# Sequence variants of a minibinder against SsuB 1

The target was the aliphatic sulfonates import ATP-binding protein SsuB 1 from Pseudomonadota.

Target sequence: MKIQIDEKSFEGRGVLGEIEFELEKGSPSVICGPSGCGKSTLLRLIAGLDEDFKGEISPRAGKVGFVFQEPQLLPWRSVRANIELVCNVDEACLIDGLLVEVGLEGQGDVMASKLSLGMARRVALARALVIKPEILILDEPFVSLDPKRAESLRKLTYNLISKHQLKALFVTHISQEAIQMGHQIHILGGQPSRIDKTIEVPMSADQRFNSTFVQTYLAENEALFAFS

Starting sequence of the 78-residue minibinder: MELLKKKMFQTENELLLMAYATAYWLVQKYLNTDDPEEKEEVKKNYENYIEYQKEKHGGDDEHPVIIALREVKADVFQ

Folding the sequences together gives this model.
């Protein structure tokens, strides 16, 4: 998928300027930038939720799995019922298998109000996957988790993207997450926001989840991740 | 559906955008389901969602989120 954005404005105020990059199957990309720089706006354009911009996204995404910063579960509904909300009858048969893949085997009848945040995020990930998306879009999906739970969810998500050969795009402000998840990292800056630089992260899957390799890479590349 | 997407997602209001994400899924389910019992269940879940959002905003019927969600209800769940 090739993303070409020339301009995005709201009531004449420029939010996004020139942005160009590609998404490839099994090769996640990360968007980094300061708060309020239009990261969420960019995700909605790529997801096809907002089509009011100058440029071209080619090919347009078919089915899009979207994981929000908040899990967006209905608390009065079960895990299964929340996932069923987004799928058709044919896709509903995938739910139990996806619950196994996200580490929630047998949890389908649990009420969403009883979930920990980490469990709720895993449900949101299964919900995004049940429609068999062409692209997975994740907006700060690991925030507010303790480091161990966040690490576990990052590894799970990375492995699922590879297994399902998904195009994937993450938004984060945390450099460790960007390095672990992204094969390419695009740093946004300016007003209107544009890509200031692109960082290639040539680590293997095993290296991305090895603390020594990640810490060494961060130390050697610290200046590249100095976000305002 | 196109007009609804434009209304929901061509804004910068973060409170509306968060509320509209879940509302959008409920609307899509309602419109894409042919079973009358399932349609009624989705409509009831949308009404419960309005009340859930109202509780999050101090019970304020005049909150911009509640007004927006009720406008969508009137447009879709007739």
């Amino acid at each position: 998928m090739k993303i070409q954005i020339d301009e995005k404005s709201f009531e004449g105020r420029g939010v996004l300027g020139e942005i160009e990059f590609e998404l490839e199957k099994g090769s996640p990309s990360v968007i980094c930038g300061p708060s309020g720089c239009g990261k969420s706006t960019l995700l909605r354009l790529i997801a096809g939720l907002d089509e009011d911009f100058k440029g071209e996204i080619s090919p347009r995404a078919g089915k899009v799995g979207f994981v929000f910063q908040e899990p967006q579960l209905l608390p009065w509904r079960s895990v299964r019922a929340n996932i069923e909300l987004v799928c058709n009858v044919d896709e509903a048969c995938l739910i139990d298998g996806l619950l196994v893949e996200v580490g929630l085997e047998g949890q389908g009848d649990v009420m969403a109000s009883k979930l920990s945040l980490g469990m709720a995020r895993r449900v949101a990930l299964a919900r995004a996957l049940v429609i068999k998306p062409e692209i997975l879009i994740l907006d700060e999906p690991f925030v507010s988790l303790d480091p161990k739970r966040a690490e576990s969810l990052r590894k799970l998500t990375y492995n699922l993207i590879s297994k399902h050969q998904l195009k994937a795009l993450f938004v984060t402000h945390i450099s460790q997450e960007a390095i672990q998840m992204g094969h390419q990292i695009h740093i946004l800056g300016g007003q209107p926001s544009r890509i200031d630089k692109t960082i290639e992260v040539p680590m293997s899957a095993d290296q991305r989840f090895n603390s020594t390799f990640v810490q060494t890479y961060l130390a050697e590349n610290e200046a590249l991740f100095a976000f305002s | 559906m196109e007009l609804l997407k434009k209304k929901m997602f061509q804004t910068e209001n973060e409170l509306l955008l968060m509320a509209y994400a879940t509302a959008y899924w409920l609307v899509q389910k309602y419109l894409n389901t042919d079973d009358p019992e399932e349609k009624e269940e989705v409509k009831k879940n949308y009404e419960n969602y309005i009340e859930y959002q109202k509780e999050k905003h101090g019970g304020d019927d005049e909150h911009p989120v509640i007004i927006a969600l009720r406008e969508v209800k009137a447009d879709v769940f007739q």

All structures were computed, and the effect of each mutation was inferred from a score of the predicted interface rather than measured.

## Step 1: E14->D and L17->E

Together, E14->D and L17->E in binder helix 2 were predicted to be deleterious. Position 14 had no stable target contact with either side chain. Binder L17 had rested against target R44, and glutamate kept this packing while adding a salt bridge. Elsewhere, binder F9 gained packing and a backbone hydrogen bond with R44, and binder K56 paired with target E70. These apparently favorable contacts did not explain the decline, and the starting design remained the running best.

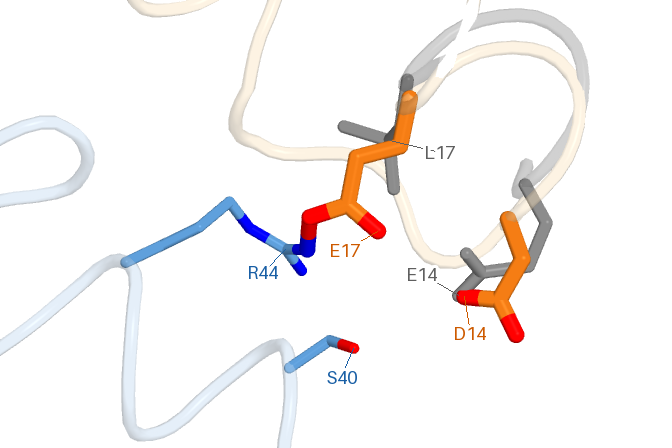
L17->E and E14->D are shown with target S40 and R44, with old side chains in gray, new ones in orange and target residues in blue. Throughout, dashed lines are the polar contacts of just the one model drawn; the text counts only contacts that most of the models share.

## Step 2: Q10->N and N48->I

Combining Q10->N, in the loop after binder helix 1, with N48->I in helix 3 made the modelled interaction far weaker. Binder Q10 had lain against target D50 and D52, and binder N48 against target W76. The variant could not be placed reliably on the target, so its contacts offered no explanation, and neither mutation could be singled out. Both were discarded.

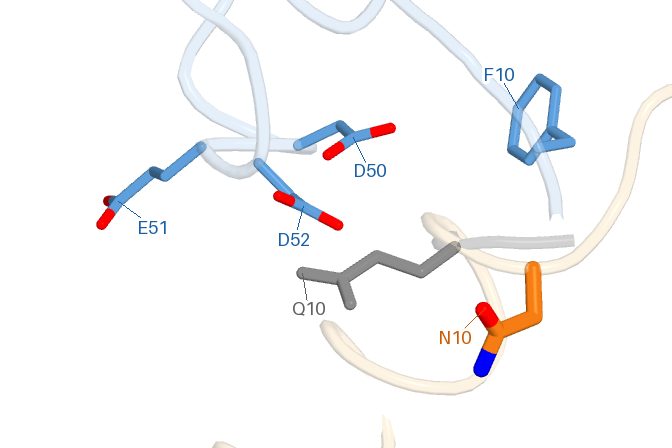
The site of Q10->N is shown with target F10, D50, E51 and D52.

## Step 3: F9->I and T11->K

The mutations F9->I in helix 1 and T11->K in the following loop were predicted to destabilize the complex greatly. Binder F9 had packed against target L49, whereas binder T11 only grazed target F10. No dependable binding geometry emerged for the variant. Loss of the aromatic ring or the added positive charge may have been responsible, and neither mutation was kept.

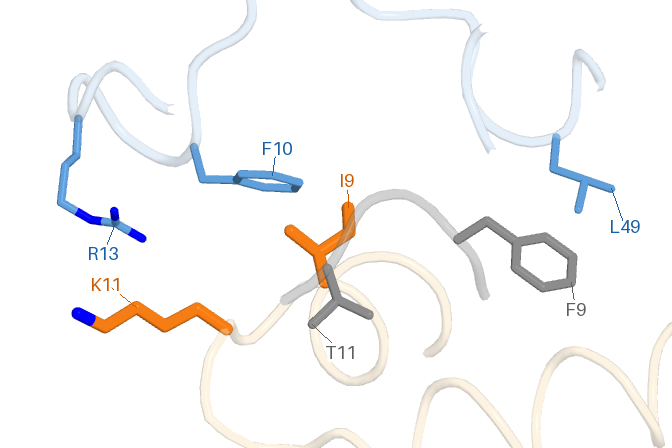
F9->I and T11->K are shown with target F10, R13 and L49, with the variant superimposed on the earlier design's pose.

## Step 4: L17->N and A21->Y

A variant carrying L17->N and A21->Y, both in helix 2, was superior by the score. Binder A21 had reached only target F68, but tyrosine extended across target R44, L49, F66 and F68. Binder N17 stayed against R44, as leucine had. Binder F9 also gained packing with R44, and binder K56 formed a salt bridge with target E70.

The large ring plausibly covered a mostly hydrophobic surface that alanine had left open, although its effect was not separated from that of N17. Both mutations entered the running best.

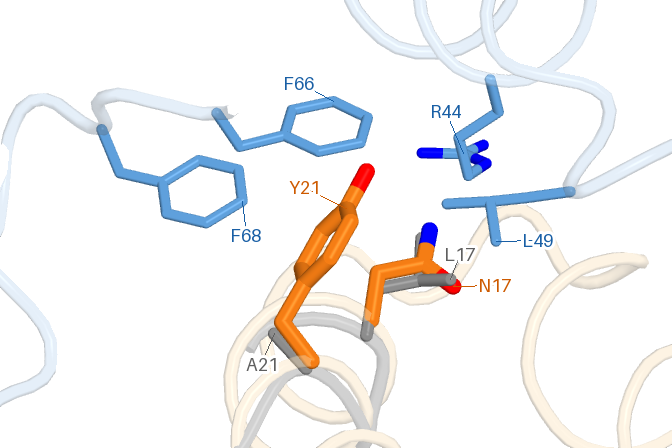
A21->Y and L17->N are shown with target R44, L49, F66 and F68.

## Step 5: N45->D

On its own, N45->D in helix 3 was predicted to boost binding. Asparagine had formed a hydrogen bond with target W76. Aspartate preserved it, packed against target L74 and made a salt bridge with target R77, which lost its bridge to binder E41. Because the two side chains are nearly the same size, the benefit probably came from placing a negative charge where it could engage both the tryptophan and the arginine. D45 was carried forward.

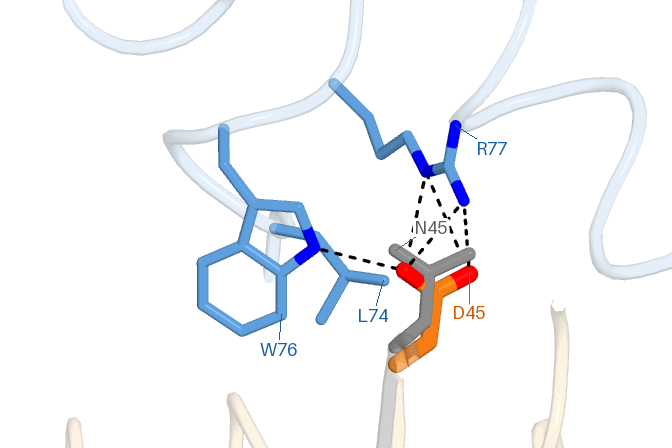
N45->D is shown with target L74, W76 and R77.

## Step 6: F9->Y

The modelled interaction became weaker with F9->Y in helix 1. Phenylalanine had contacted target R44 and L49, whereas tyrosine retained only L49. Binder Y24 also lost its packing against L49, and hydrogen bonds disappeared between binder Q10 and target D50 and between binder K29 and the backbone of target C87. The extra hydroxyl may have been awkward to accommodate beside the nonpolar leucine, so that the binder sat slightly differently. The running best kept F9.

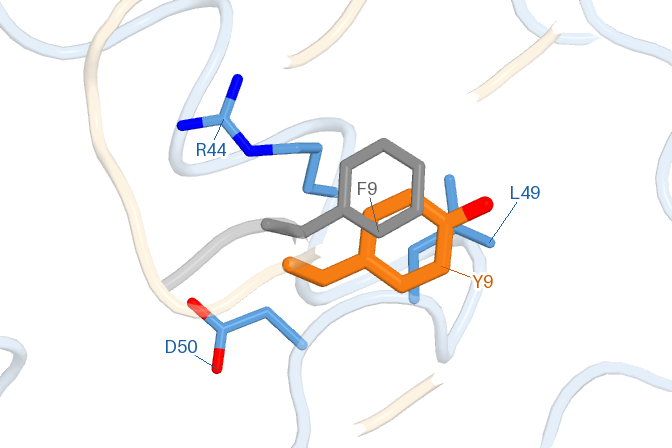
F9->Y is shown with target R44, L49 and D50.

## Step 7: Y20->G and K73->L

Introducing Y20->G in helix 2 with K73->L in helix 4 was predicted to be beneficial. Neither position had a persistent target contact before or after. Elsewhere, target R44 gained a backbone hydrogen bond with binder F9 and a hydrogen bond with binder N17, but lost a salt bridge with binder E14. Binder Q10 exchanged its hydrogen bond to target D50 for packing.

The effect was presumably indirect, and its cause remained unclear, particularly as glycine usually disfavors a helix. Both mutations joined the running best.

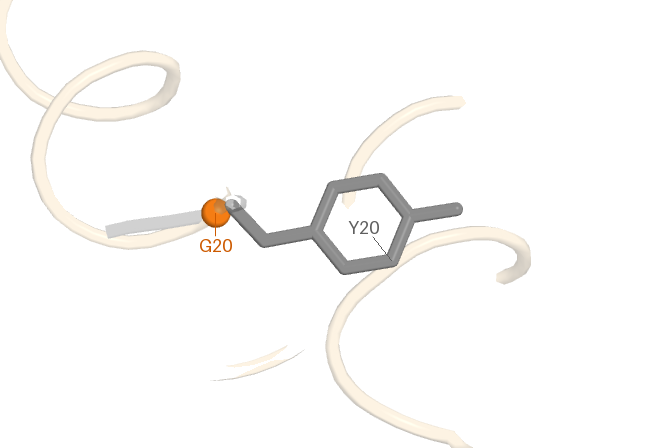
Y20->G is shown, with no target residue close enough to be drawn.

## Step 8: F9->Y and E41->D

Pairing F9->Y with E41->D in helix 3 was predicted to diminish binding. Tyrosine this time preserved the contacts of F9 with target R44 and L49, while the shorter D41 lost a marginal contact with target R77. Binder Y21 left R44 and L49 and gained target R127. The hydrogen bond from binder T22 to target Q72 moved to that residue's backbone, and binder E14 gained one with target S40. The decline agreed with that for F9->Y alone, although D41 may have contributed, and the pair was dropped.

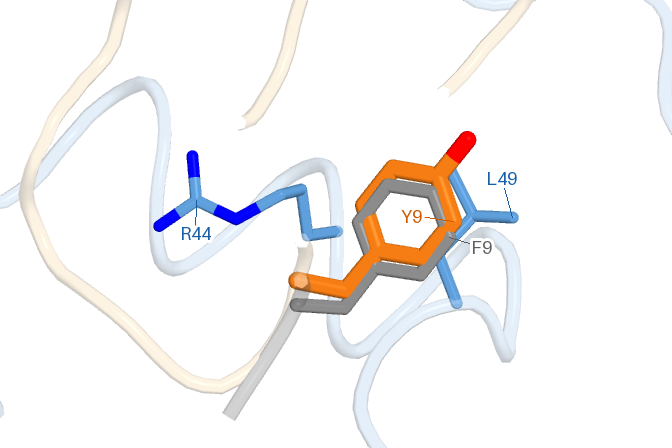
F9->Y is shown with target R44 and L49.

## Step 9: T11->S and E12->H

The loop mutations T11->S and E12->H were predicted to be neutral. Binder T11 had made a backbone hydrogen bond with target R44, whereas serine only brushed target F10 and R44. Histidine maintained the packing of binder E12 against F10 but lacked its salt bridge with target R13. These polar contacts therefore seemed dispensable, perhaps because water competed for them. The running best was unchanged.

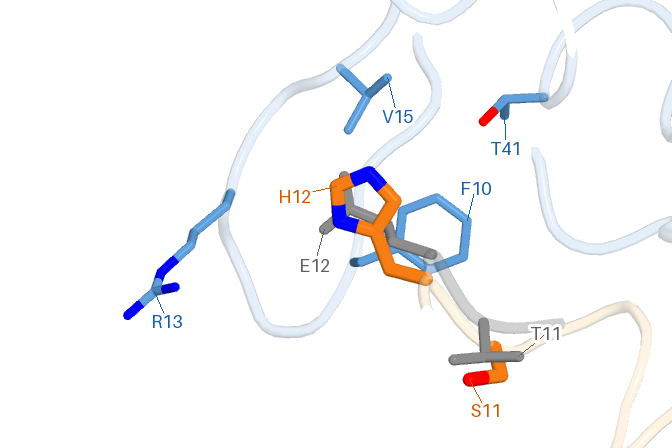
E12->H and T11->S are shown with target F10, R13, V15 and T41.

## Step 10: M8->L and N48->S

With M8->L in helix 1 and N48->S in helix 3, the modelled interaction stayed about as strong. Neither residue at position 8 engaged the target consistently. Serine lay against target W76 as asparagine had, suggesting that a smaller polar side chain sufficed there. Binder Y21 lost its packing with target R44 without evident cost. Neither mutation was adopted.

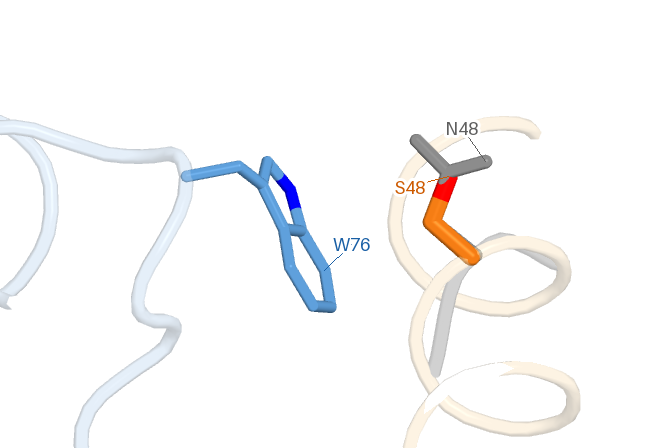
N48->S is shown with target W76.

## Step 11: E41->S and N48->Q

The helix 3 mutations E41->S and N48->Q gave a variant comparable by the score to the running best. Binder S41 formed a hydrogen bond with target R77, which glutamate had scarcely reached. Binder Q48 kept the packing against target W76 and added a hydrogen bond to it. The new bonds may merely have repaid the cost of removing water from these groups, and the variant was set aside.

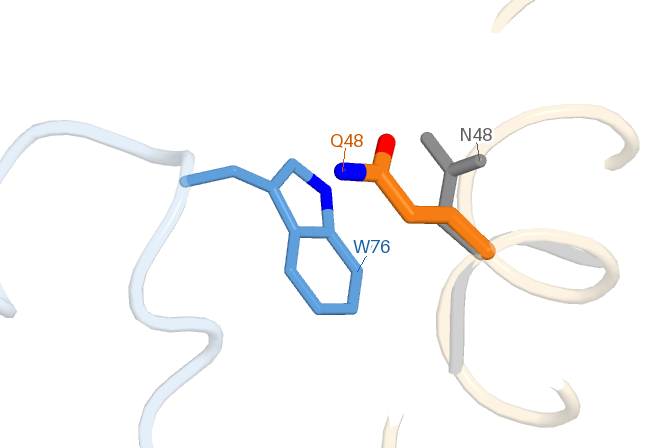
N48->Q is shown with target W76.

## Step 12: F9->V and T22->S

Predicted binding fell sharply with F9->V in helix 1 and T22->S in helix 2. Valine kept the backbone hydrogen bond with target R44 and the contact with target L49, but no longer packed against R44. Serine bonded to the backbone of target Q72, altering the hydrogen bond that threonine had made with that residue. Binder Y21 lost both R44 and L49, and binder Y24 lost L49.

A short, branched residue at position 9 may have failed to support this aromatic cluster, although S22 could have shared responsibility. Both mutations were rejected.

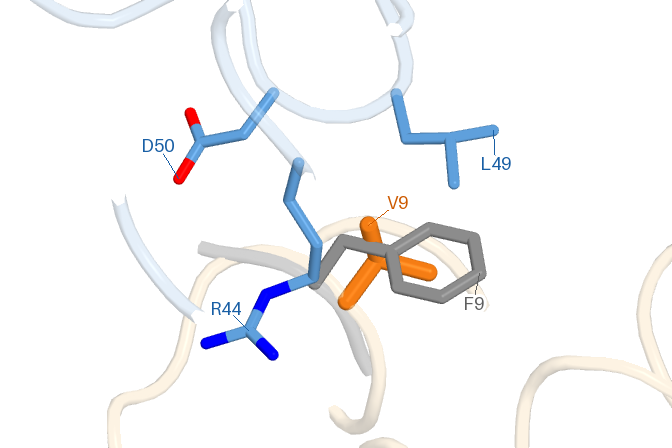
F9->V is shown with target R44, L49 and D50.

## Step 13: L26->M and D45->N

The combination of L26->M in helix 2 and the reversion D45->N in helix 3 was inferior by the score. Methionine contacted target L85 as leucine had, although binder K29 lost its own packing there. N45 made only a hydrogen bond with target R77, giving up the salt bridge and the contacts with target L74 and W76. This supported the preference for aspartate seen in step 5, without excluding a cost from methionine. The running best retained L26 and D45.

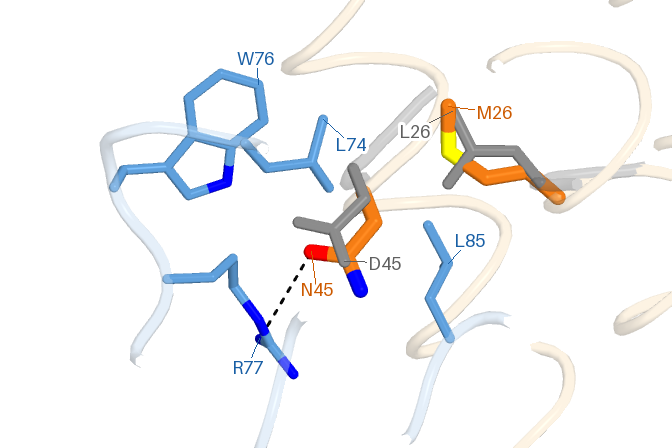
D45->N and L26->M are shown with target L74, W76, R77 and L85.

## Step 14: F9->L and E41->W

Together, F9->L in helix 1 and E41->W in helix 3 were predicted to be strongly deleterious. Like valine, leucine retained target L49 and the backbone hydrogen bond with target R44, but lost the packing against R44. Binder W41 lay against target R77, which glutamate had only skimmed. A flat ring at position 9 may suit the arginine better than an aliphatic side chain does, but a penalty from the bulky tryptophan remained possible. Neither mutation was carried forward.

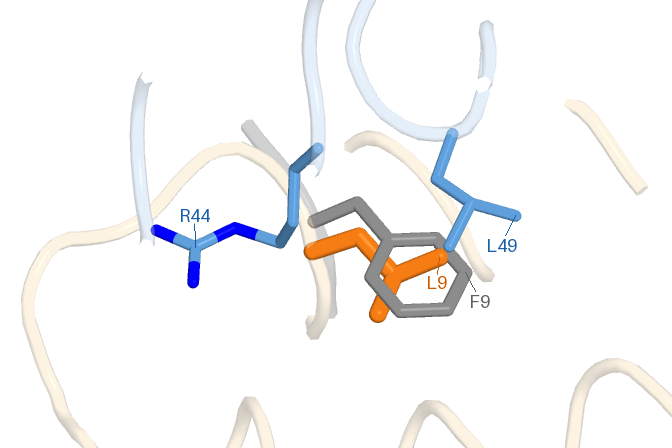
F9->L is shown with target R44 and L49.

## Step 15: Y24->L and W25->Y

The adjacent helix 2 mutations Y24->L and W25->Y left the predicted stability of the complex essentially unchanged. Leucine made only glancing contact with target L49, against which Y24 had packed. Binder Y25 kept the contacts of tryptophan with target L85, V86 and R127 but lost target F68 and Q72, and binder Y21 lost target R44. The smaller aromatic residue may have preserved the most useful part of the packing. The running best was not replaced.

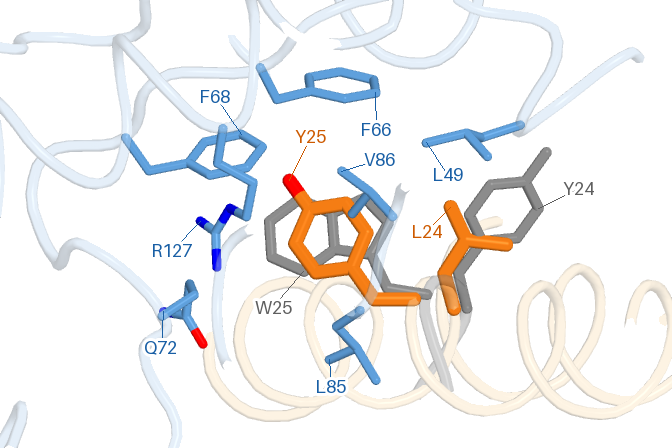
W25->Y and Y24->L are shown with target L49, F66, F68, Q72, L85, V86 and R127.

## The best design and the preferences of the target

The best design overall came from step 7 and carried L17->N, Y20->G, A21->Y, N45->D and K73->L. It was far superior to the starting design by the score, and its interface was predicted with confidence.

Final sequence: MELLKKKMFQTENELLNMAGYTAYWLVQKYLNTDDPEEKEEVKKDYENYIEYQKEKHGGDDEHPVIIALREVLADVFQ

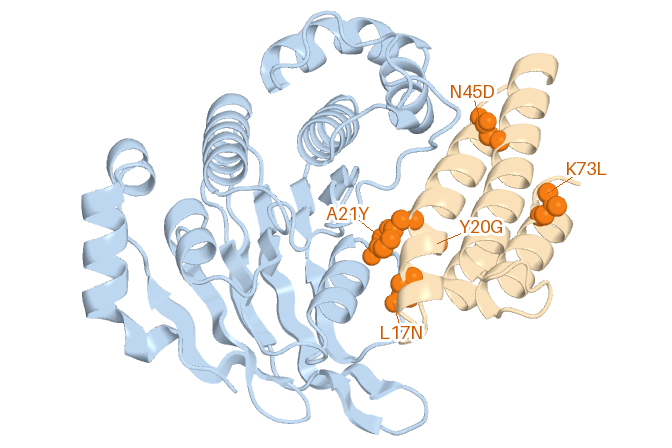
The final complex is shown with the target in pale blue, the binder in pale orange and the side chains that differ from the start as orange spheres.

The predictions favored aromatic coverage of the target surface formed by R44, L49, F66 and F68. Phenylalanine was preferred at binder position 9: tyrosine was inferior, and variants with isoleucine, valine or leucine were far inferior, although each of those three carried a second mutation. At position 21, tyrosine was favored over alanine when introduced with N17.

Further along helix 2, binder W25, L26 and K29 covered the region around target L85, and binder T22 formed a hydrogen bond with target Q72. Tyrosine was tolerated at position 25 alongside L24. In helix 3, the predictions favored aspartate at position 45, linking target W76 and R77, while binder N48, Y49 and Y52 packed around W76. The polar residues serine and glutamine were tolerated at position 48, whereas isoleucine appeared only in a much inferior double mutant.

Extra hydrogen bonds or salt bridges from binder positions 17, 41 and 48 did not reliably improve predicted binding. The predictions favored keeping F9, large aromatic residues at 21 and 25, and aspartate at 45, and avoiding an aliphatic residue or an added hydroxyl at 9 and the loss of charge at 45.